# A nanobody against PilP

The target was the pilus assembly protein PilP from Rhodobacterales: MTQMNAGGTTPPNVASKATTRVPMSKNRPMVIGIFGPENDLTALVRLPGGKTTKVQRGERLTGKQVVRIDSEGLVLARGGREERLALP

The starting nanobody, numbered sequentially along its chain, was: QVQLQESGGGLVQPGGSLRLSCAASGRTLSGYTVSWFRQAPGKEREFVAVAFRFIDITFYADSVQGRFTVSRDDAKNTVYLQMNSLKPEDTAVYYCAISPRPSATPDYPYWGQGTQVTVSA

The predicted pose of the binder on its target:
Amino acid sequence: MTQMNAGGTTPPNVASKATTRVPMSKNRPMVIGIFGPENDLTALVRLPGGKTTKVQRGERLTGKQVVRIDSEGLVLARGGREERLALP
Amino acid sequence: QVQLQESGGGLVQPGGSLRLSCAASGRTLSGYTVSWFRQAPGKEREFVAVAFRFIDITFYADSVQGRFTVSRDDAKNTVYLQMNSLKPEDTAVYYCAISPRPSATPDYPYWGQGTQVTVSA
């Protein structure tokens, strides 16, 4: 029960920080938790490499900007296009 | 139907401690995200702390970080908020809330009735 990345084995191919298959891959971030007051939500996100991080509106995630967080997920934007990541 | 019952509030001097309890009936808490909110008179309800379902991760509002600790005891079907180093600005009605999702926002569906905490100078 640690703050992040608790537990097990590291995935074998996660070492690189280079840009991966972000635009369409099955290898996208997953929202695993949302918390906070209604107008100041934080999302807890598992990245494709297994790392857990938290983001707020205005921060970047996988090269895209978090433009909105609500109780159901978050919205990323890049170059005028939006992508929604929903809680599972 | 689930019911949540908060207890453990009261009057305390600054610097003191209280432990709040949130006991559930009707459902086991182990499958739920559990959070604490508080509301002072004339203010909006504010987030205090969350313990996410199925993962051992907790977060706290900046105003209480390092002073408050949330924990759960699944055997007693109860969640606790340990509040240390209390300040007058912690005076509020404290609510526990649960969600079947990994989300702790004011929009979610099950709330306790609240317990008053008063920190008098």
């Amino acid at each position: 029960m640690t703050q992040m990345n608790a537990g097990g084995t590291t995935p074998p191919n996660v070492a690189s920080k280079a840009t991966t298959r972000v635009p369409m891959s099955k290898n996208r971030p997953m929202v695993i938790g949302i918390f906070g007051p209604e107008n100041d939500l934080t999302a807890l996100v598992r990245l494709p490499g297994g790392k857990t991080t938290k983001v707020q509106r205005g921060e970047r995630l996988t090269g895209k900007q978090v433009v909105r967080i609500d109780s159901e997920g978050l919205v990323l934007a890049r170059g005028g296009r939006e992508e929604r990541l929903a809680l599972p | 139907q689930v019911q949540l019952q908060e207890s453990g509030g009261g009057l305390v001097q600054p610097g003191g401690s209280l432990r709040l309890s949130c006991a559930a009936s009707g459902r086991t808490l182990s499958g739920y995200t559990v959070s604490w909110f508080r509301q002072a008179p004339g203010k909006e309800r504010e987030f205090v702390a969350v313990a996410f379902r199925f993962i051992d991760i907790t977060f706290y509002a900046d105003s209480v970080q390092g002073r408050f600790t949330v924990s759960r005891d699944d055997a007693k079907n109860t969640v606790y908020l340990q509040m240390n180093s209390l300040k007058p600005e912690d005076t509020a009605v404290y609510y526990c809330a649960i969600s079947p999702r990994p989300s702790a926002t004011p929009d979610y569906p099950y709330w306790g009735q609240g317990t008053q905490v008063t920190v008098s100078a």

All structures and outcomes here came from computation and remain untested by experiment.

## Design 1: V50I/S103R

With V50I in CDR2 and S103R in CDR3, predicted affinity fell below the starting nanobody's. Neither version could be placed reliably on the target, so contacts offered no explanation. The start remained the working design.

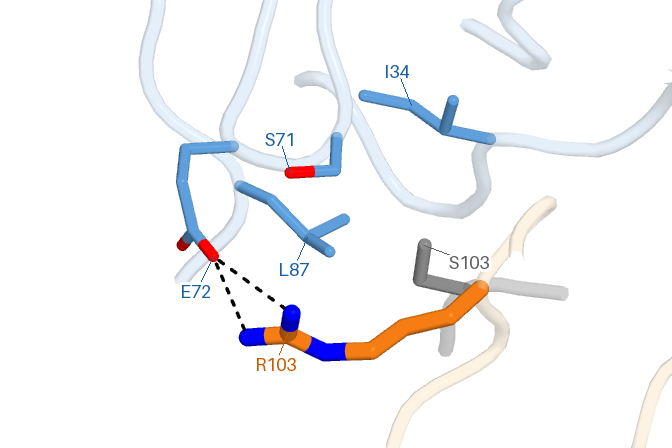
S103R near target Ile34, Ser71, Glu72 and Leu87, with the old side chain gray, the new one orange and target residues blue. These views use one predicted model apiece and draw its polar contacts as dashes; a bond that most other predictions lack is treated as absent in the text.

## Design 2: D56N/R101Y/A104K/T105Q

D56N in CDR2, combined with R101Y/A104K/T105Q in CDR3, brought a predicted loss. The binding position was still uncertain, leaving the cause unknown, and the changes were dropped.

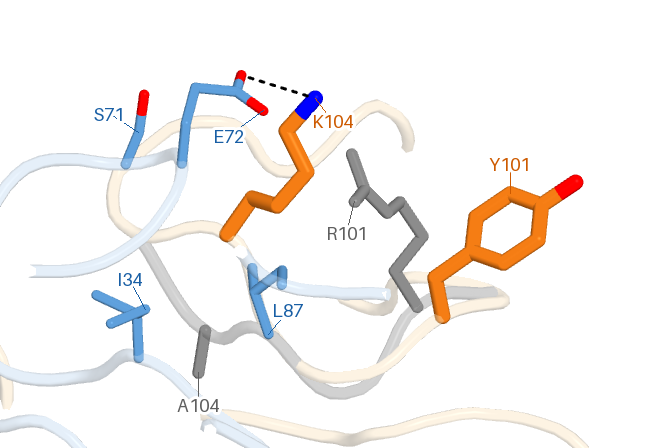
A104K and R101Y near target Ile34, Ser71, Glu72 and Leu87, with the old binder overlaid on the new pose.

## Design 3: F52H/T58I/T105I/P106T

F52H/T58I in CDR2 and T105I/P106T in CDR3 together scored below the start in predicted affinity. Again there was no trustworthy complex to interpret, and none was kept.

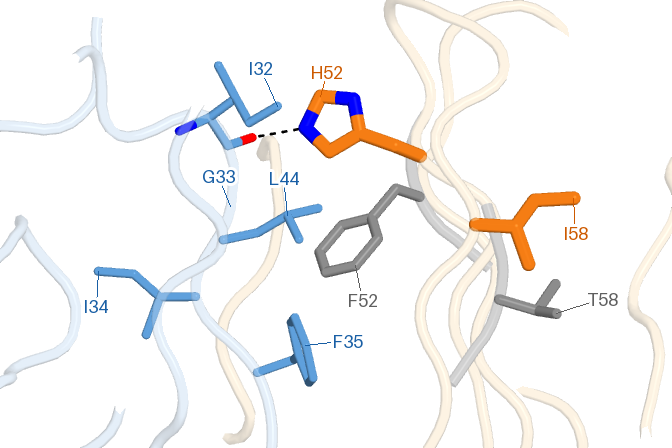
F52H and T58I with target residues Ile32 through Phe35 and Leu44.

## Design 4: S99N

S99N, near the start of CDR3, increased predicted affinity and became the working design. The nanobody now had an interpretable position on PilP, yet its Asn99 made no consistent contact there. The effect may have been indirect, perhaps through the loop's shape.

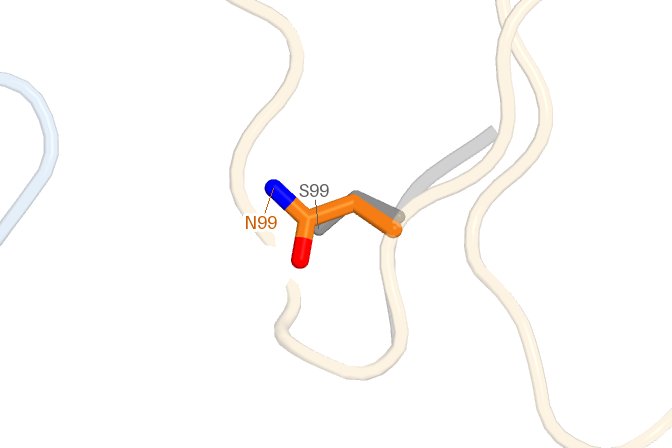
S99N, with no target residue close enough to show.

## Design 5: P106L/D107R

The CDR3 pair P106L/D107R gave a large predicted gain and was carried forward. Binder Pro106 had rested against target Glu38; leucine kept that contact and added a hydrogen bond through its backbone, which, unlike proline's, has an NH to donate.

Binder Arg107 sat against target Ser71, which aspartate had only grazed. Removing a negative charge near the target's Glu38 and Glu72 may also have helped, though neither change was tested alone. Framework Phe47 lost contact with target Pro37.

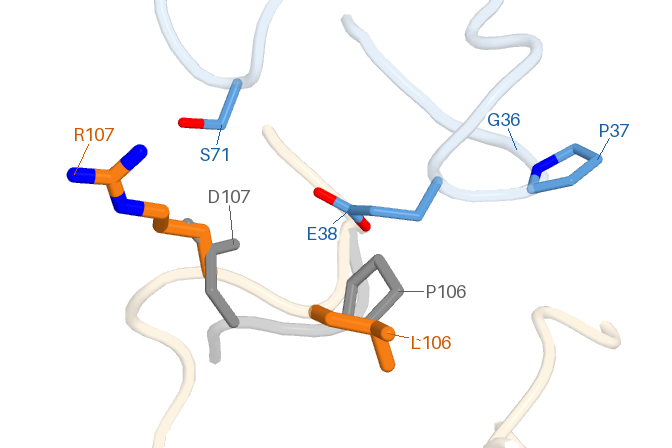
P106L and D107R beside target Gly36, Pro37, Glu38 and Ser71.

## Design 6: P102N/Y108G

Predicted affinity rose with P102N/Y108G in CDR3, and both joined the working design. Binder Pro102 had lain against target Ile32, Gly33 and Leu87. Asparagine traded that packing for a hydrogen bond to the Ile32 backbone, while keeping the main-chain bond to Ile34. Its amide plausibly suited the exposed backbone of this strand.

Binder Gly108 gave up tyrosine's faint contacts with target Ser71 and Glu72, and binder Phe52 gained contact with target Ile34.

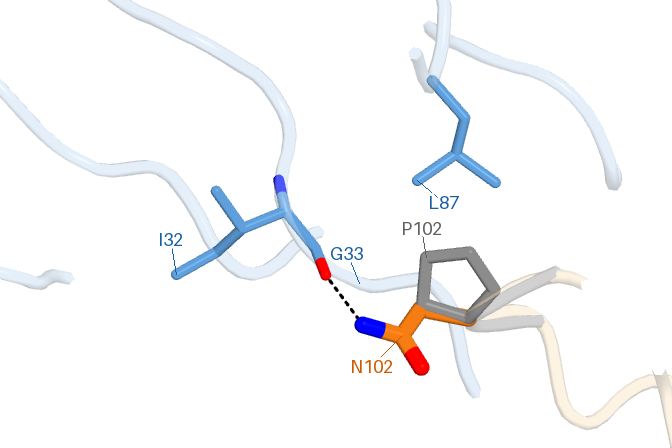
P102N beside target Ile32, Gly33 and Leu87.

## Design 7: I55W/S103Y

I55W in CDR2 with S103Y in CDR3 decreased predicted affinity sharply and was discarded. Binder Trp55 pressed on target Ile32, which isoleucine had only brushed. Tyr103 exchanged serine's hydrogen bond to the target Ser71 backbone for packing against Ile34, Asp70, Ser71 and Leu87.

The nanobody shifted, perhaps to accommodate the larger rings. New contacts formed, including a salt bridge from its Asp62 to target Lys54, but its Phe47, Val50 and Phe52 lost their contacts with target Gly36, Phe35 and Ile34, respectively.

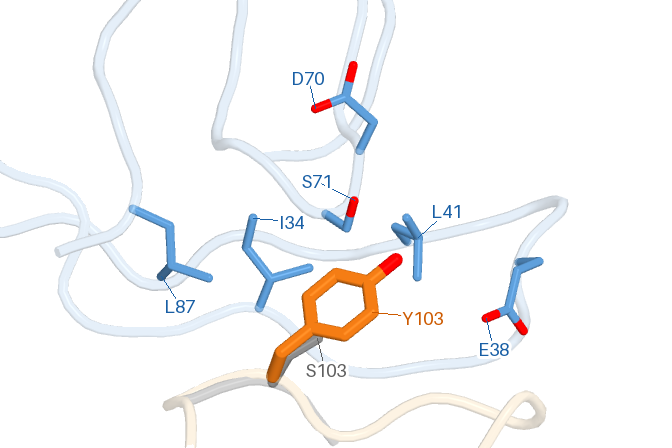
S103Y near target Ile34, Asp70, Ser71 and Leu87, with the old binder overlaid on the new pose.

## Design 8: N102P/T105L/L106G/R107D

The CDR3 changes N102P/T105L/L106G/R107D produced a large predicted loss and were not retained. In the binder, Pro102 lacked asparagine's bond to target Ile32, Gly106 lost leucine's hold on Glu38, and Asp107 only skimmed Ser71. Leu105 added target Ile34 to threonine's contacts with Leu41 and Ser71.

Binder Arg101 and Ser103 also lost hydrogen bonds to the target backbone, suggesting a generally looser loop.

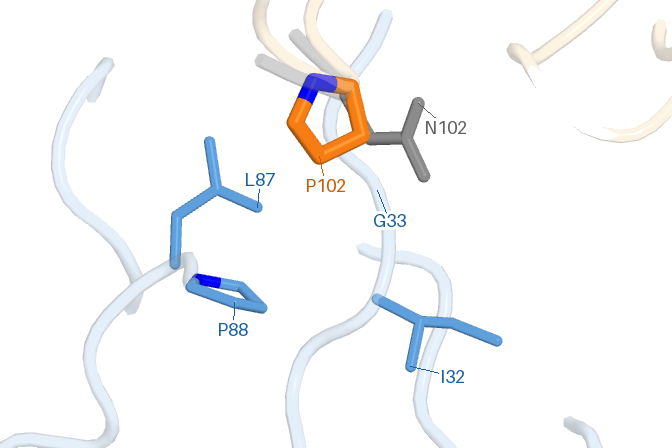
N102P beside target Ile32, Gly33, Leu87 and Pro88.

## Design 9: F54G

F54G in CDR2 left predicted affinity essentially unchanged. Neither residue engaged the target consistently, which probably explained why the ring was dispensable. The working design kept phenylalanine.

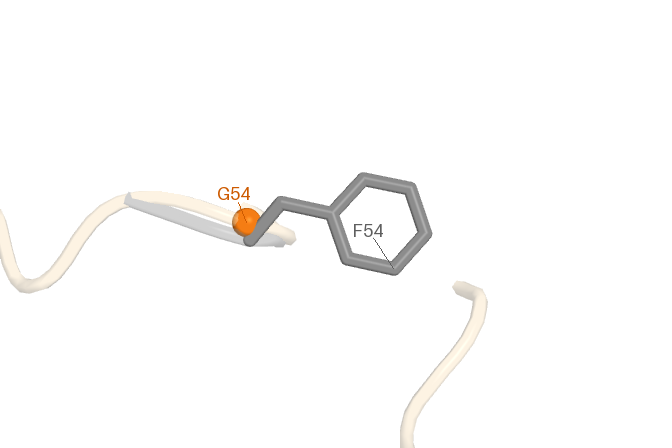
F54G, with no target residue near enough to draw.

## Design 10: F52L/R101K

Predicted affinity fell steeply with F52L in CDR2 and R101K in CDR3, so both were dropped. Binder Phe52 had covered target Gly33, Ile34, Phe35 and Leu44, whereas leucine only grazed Ile32 and Leu44. A broad ring seemed better suited to this hydrophobic surface.

Binder Lys101 preserved arginine's salt bridge to target Glu72 but not its bond to the Leu87 backbone. Binder Ser103 and Arg107 also let go of target Ser71.

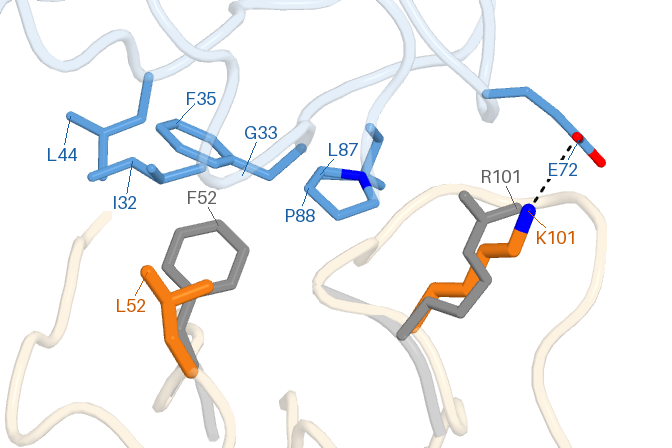
F52L and R101K with target Gly33, Phe35, Leu44, Glu72 and Leu87.

## Design 11: D56P/I57K/R101L/P109A

D56P/I57K in CDR2 with R101L/P109A in CDR3 scored above the working design in predicted affinity and replaced it. Binder Leu101 simply leaned on target Glu72, giving up arginine's salt bridge and its bond to Leu87. Binder Lys57 lost isoleucine's contact with target Leu44, while positions 56 and 109 stayed clear of the target.

Elsewhere, binder Ile55 settled against target Ile32 and Leu106 regained its backbone bond to Glu38, but Ala104 lost a bond to Gly36 and Arg107 loosened from Ser71. These mixed effects did not clearly explain the gain.

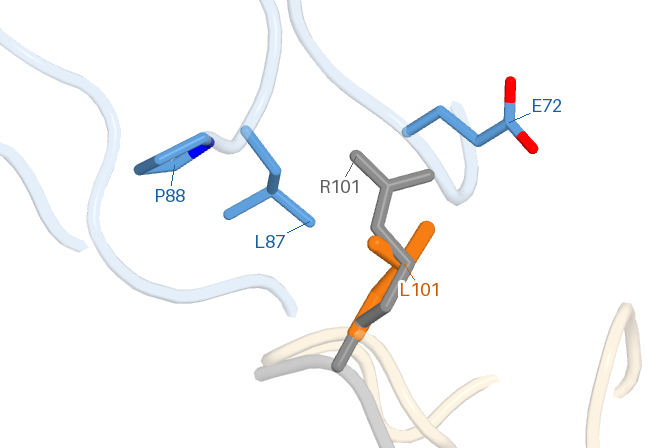
R101L beside target Glu72, Leu87 and Pro88.

## Design 12: F52L/R107S

F52L in CDR2, paired with R107S in CDR3, lowered predicted affinity and was set aside. Binder Ser107 formed a hydrogen bond to target Ser71, where arginine had made only light contact. Leu52, however, again failed to reproduce phenylalanine's coverage of target Gly33 through Phe35. That made it the likelier cause, although it was never isolated.

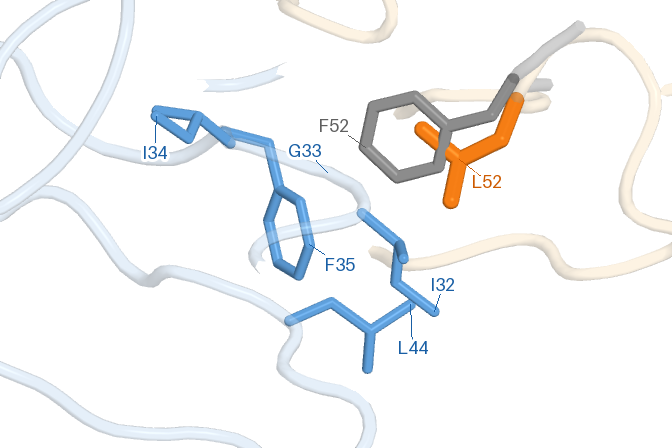
F52L beside target Ile32 through Phe35 and Leu44.

## Design 13: G31T

G31T in CDR1 made no appreciable difference to predicted affinity and was not adopted. Neither glycine nor threonine held any lasting contact with PilP.

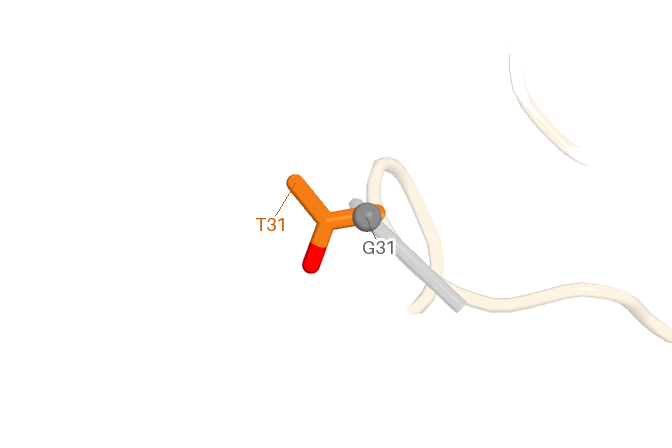
G31T, with no target residue within drawing range.

## Design 14: L101R/N102P/L106D/R107D

Predicted affinity decreased with L101R/N102P/L106D/R107D in CDR3, and the working design stood. Binder Arg101 did not recover its salt bridge, and Pro102 again lacked the bond to target Ile32.

Binder Asp106 replaced leucine's favorable contacts with a negative charge close to target Glu38. Asp107 bonded to target Ser71 but lay near Glu72, so repulsion probably contributed. Binder Phe52 also lost contact with target Ile34, and Ser103 its bond to Ser71.

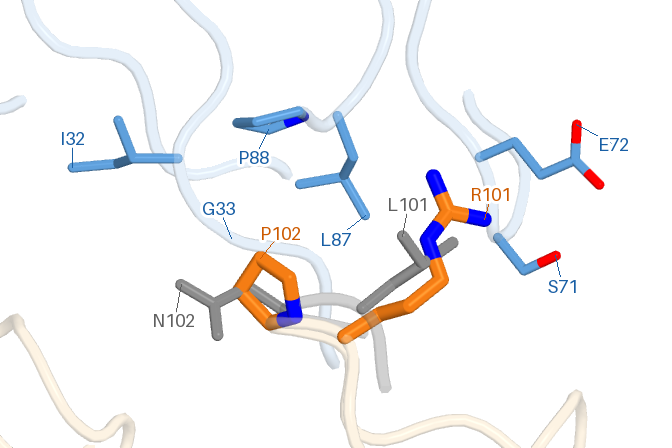
N102P and L101R with target Ile32, Gly33, Ser71, Glu72 and Leu87.

## Design 15: A104K/L106N

A104K/L106N in CDR3 caused a large predicted loss and was discarded. Binder Ala104 had bonded to the target Ile34 backbone and nestled against Phe35, while Leu106 had held Glu38. Afterward, the complex could no longer be modelled reliably. Lysine may have been too long for alanine's place, but no dependable contacts remained to confirm this.

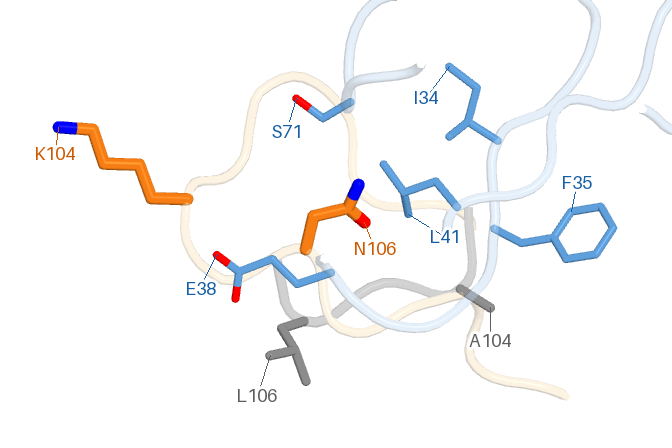
L106N and A104K with target Ile34, Phe35, Glu38, Leu41 and Ser71.

## Design 16: V34A

With V34A in the binder's CDR1, predicted affinity held about level. Neither side chain made steady contact with the target, and valine stayed.

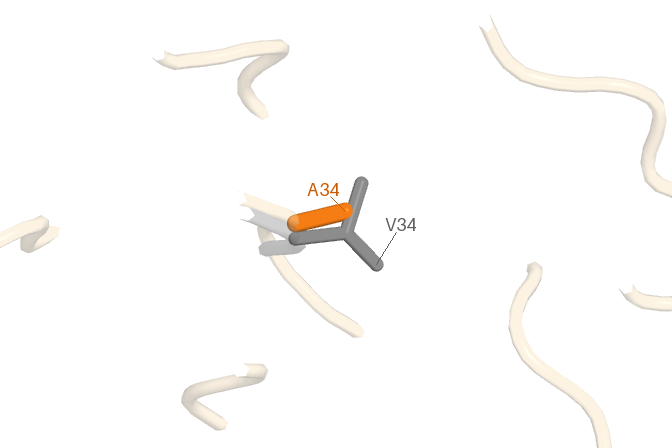
V34A, with no target residue close enough to appear.

## The final design

Design 11 was the best overall, with a confidently modelled interface and predicted affinity far above the start. It carried D56P/I57K/S99N/R101L/P102N/P106L/D107R/Y108G/P109A.

Its sequence was: QVQLQESGGGLVQPGGSLRLSCAASGRTLSGYTVSWFRQAPGKEREFVAVAFRFIPKTFYADSVQGRFTVSRDDAKNTVYLQMNSLKPEDTAVYYCAINPLNSATLRGAYWGQGTQVTVSA

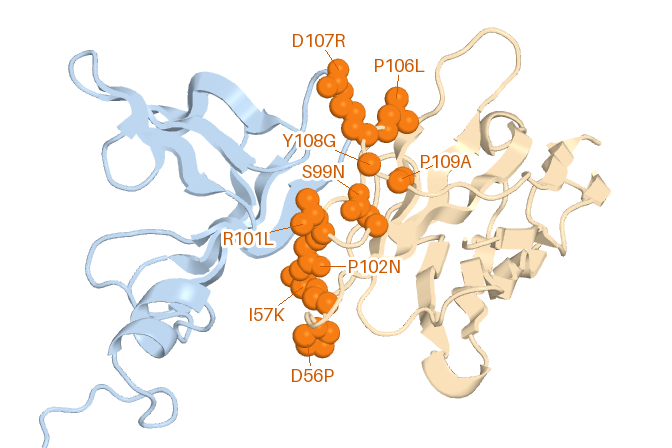
The final complex, with the target pale blue, the binder pale orange and side chains differing from the start as orange spheres.

## What PilP wanted from a binder

The predictions favored hydrophobic cover around the target strand from Ile32 to Phe35. Binder Phe47, Val50, Phe52 and Phe59 converged on Phe35, while Ile55 met Ile32. An aromatic ring appeared preferable at binder position 52.

In CDR3, they favored compact residues that could hydrogen-bond to the target backbone: Asn102 to Ile32 and Ile34, Ser103 to Ser71, and Ala104 to Ile34. Binder Thr105 rested on target Leu41 and Ser71, and Leu106 offered Glu38 both packing and a backbone NH. Leucine sufficed at binder position 101, with no salt bridge required, and Asn99 helped without a direct contact.

The predictions argued against bulky residues at binder positions 103 and 104, leucine at 52, a return to proline at 102, and acids at 106 or 107 near the target's glutamates, although each of these warnings came from combined changes.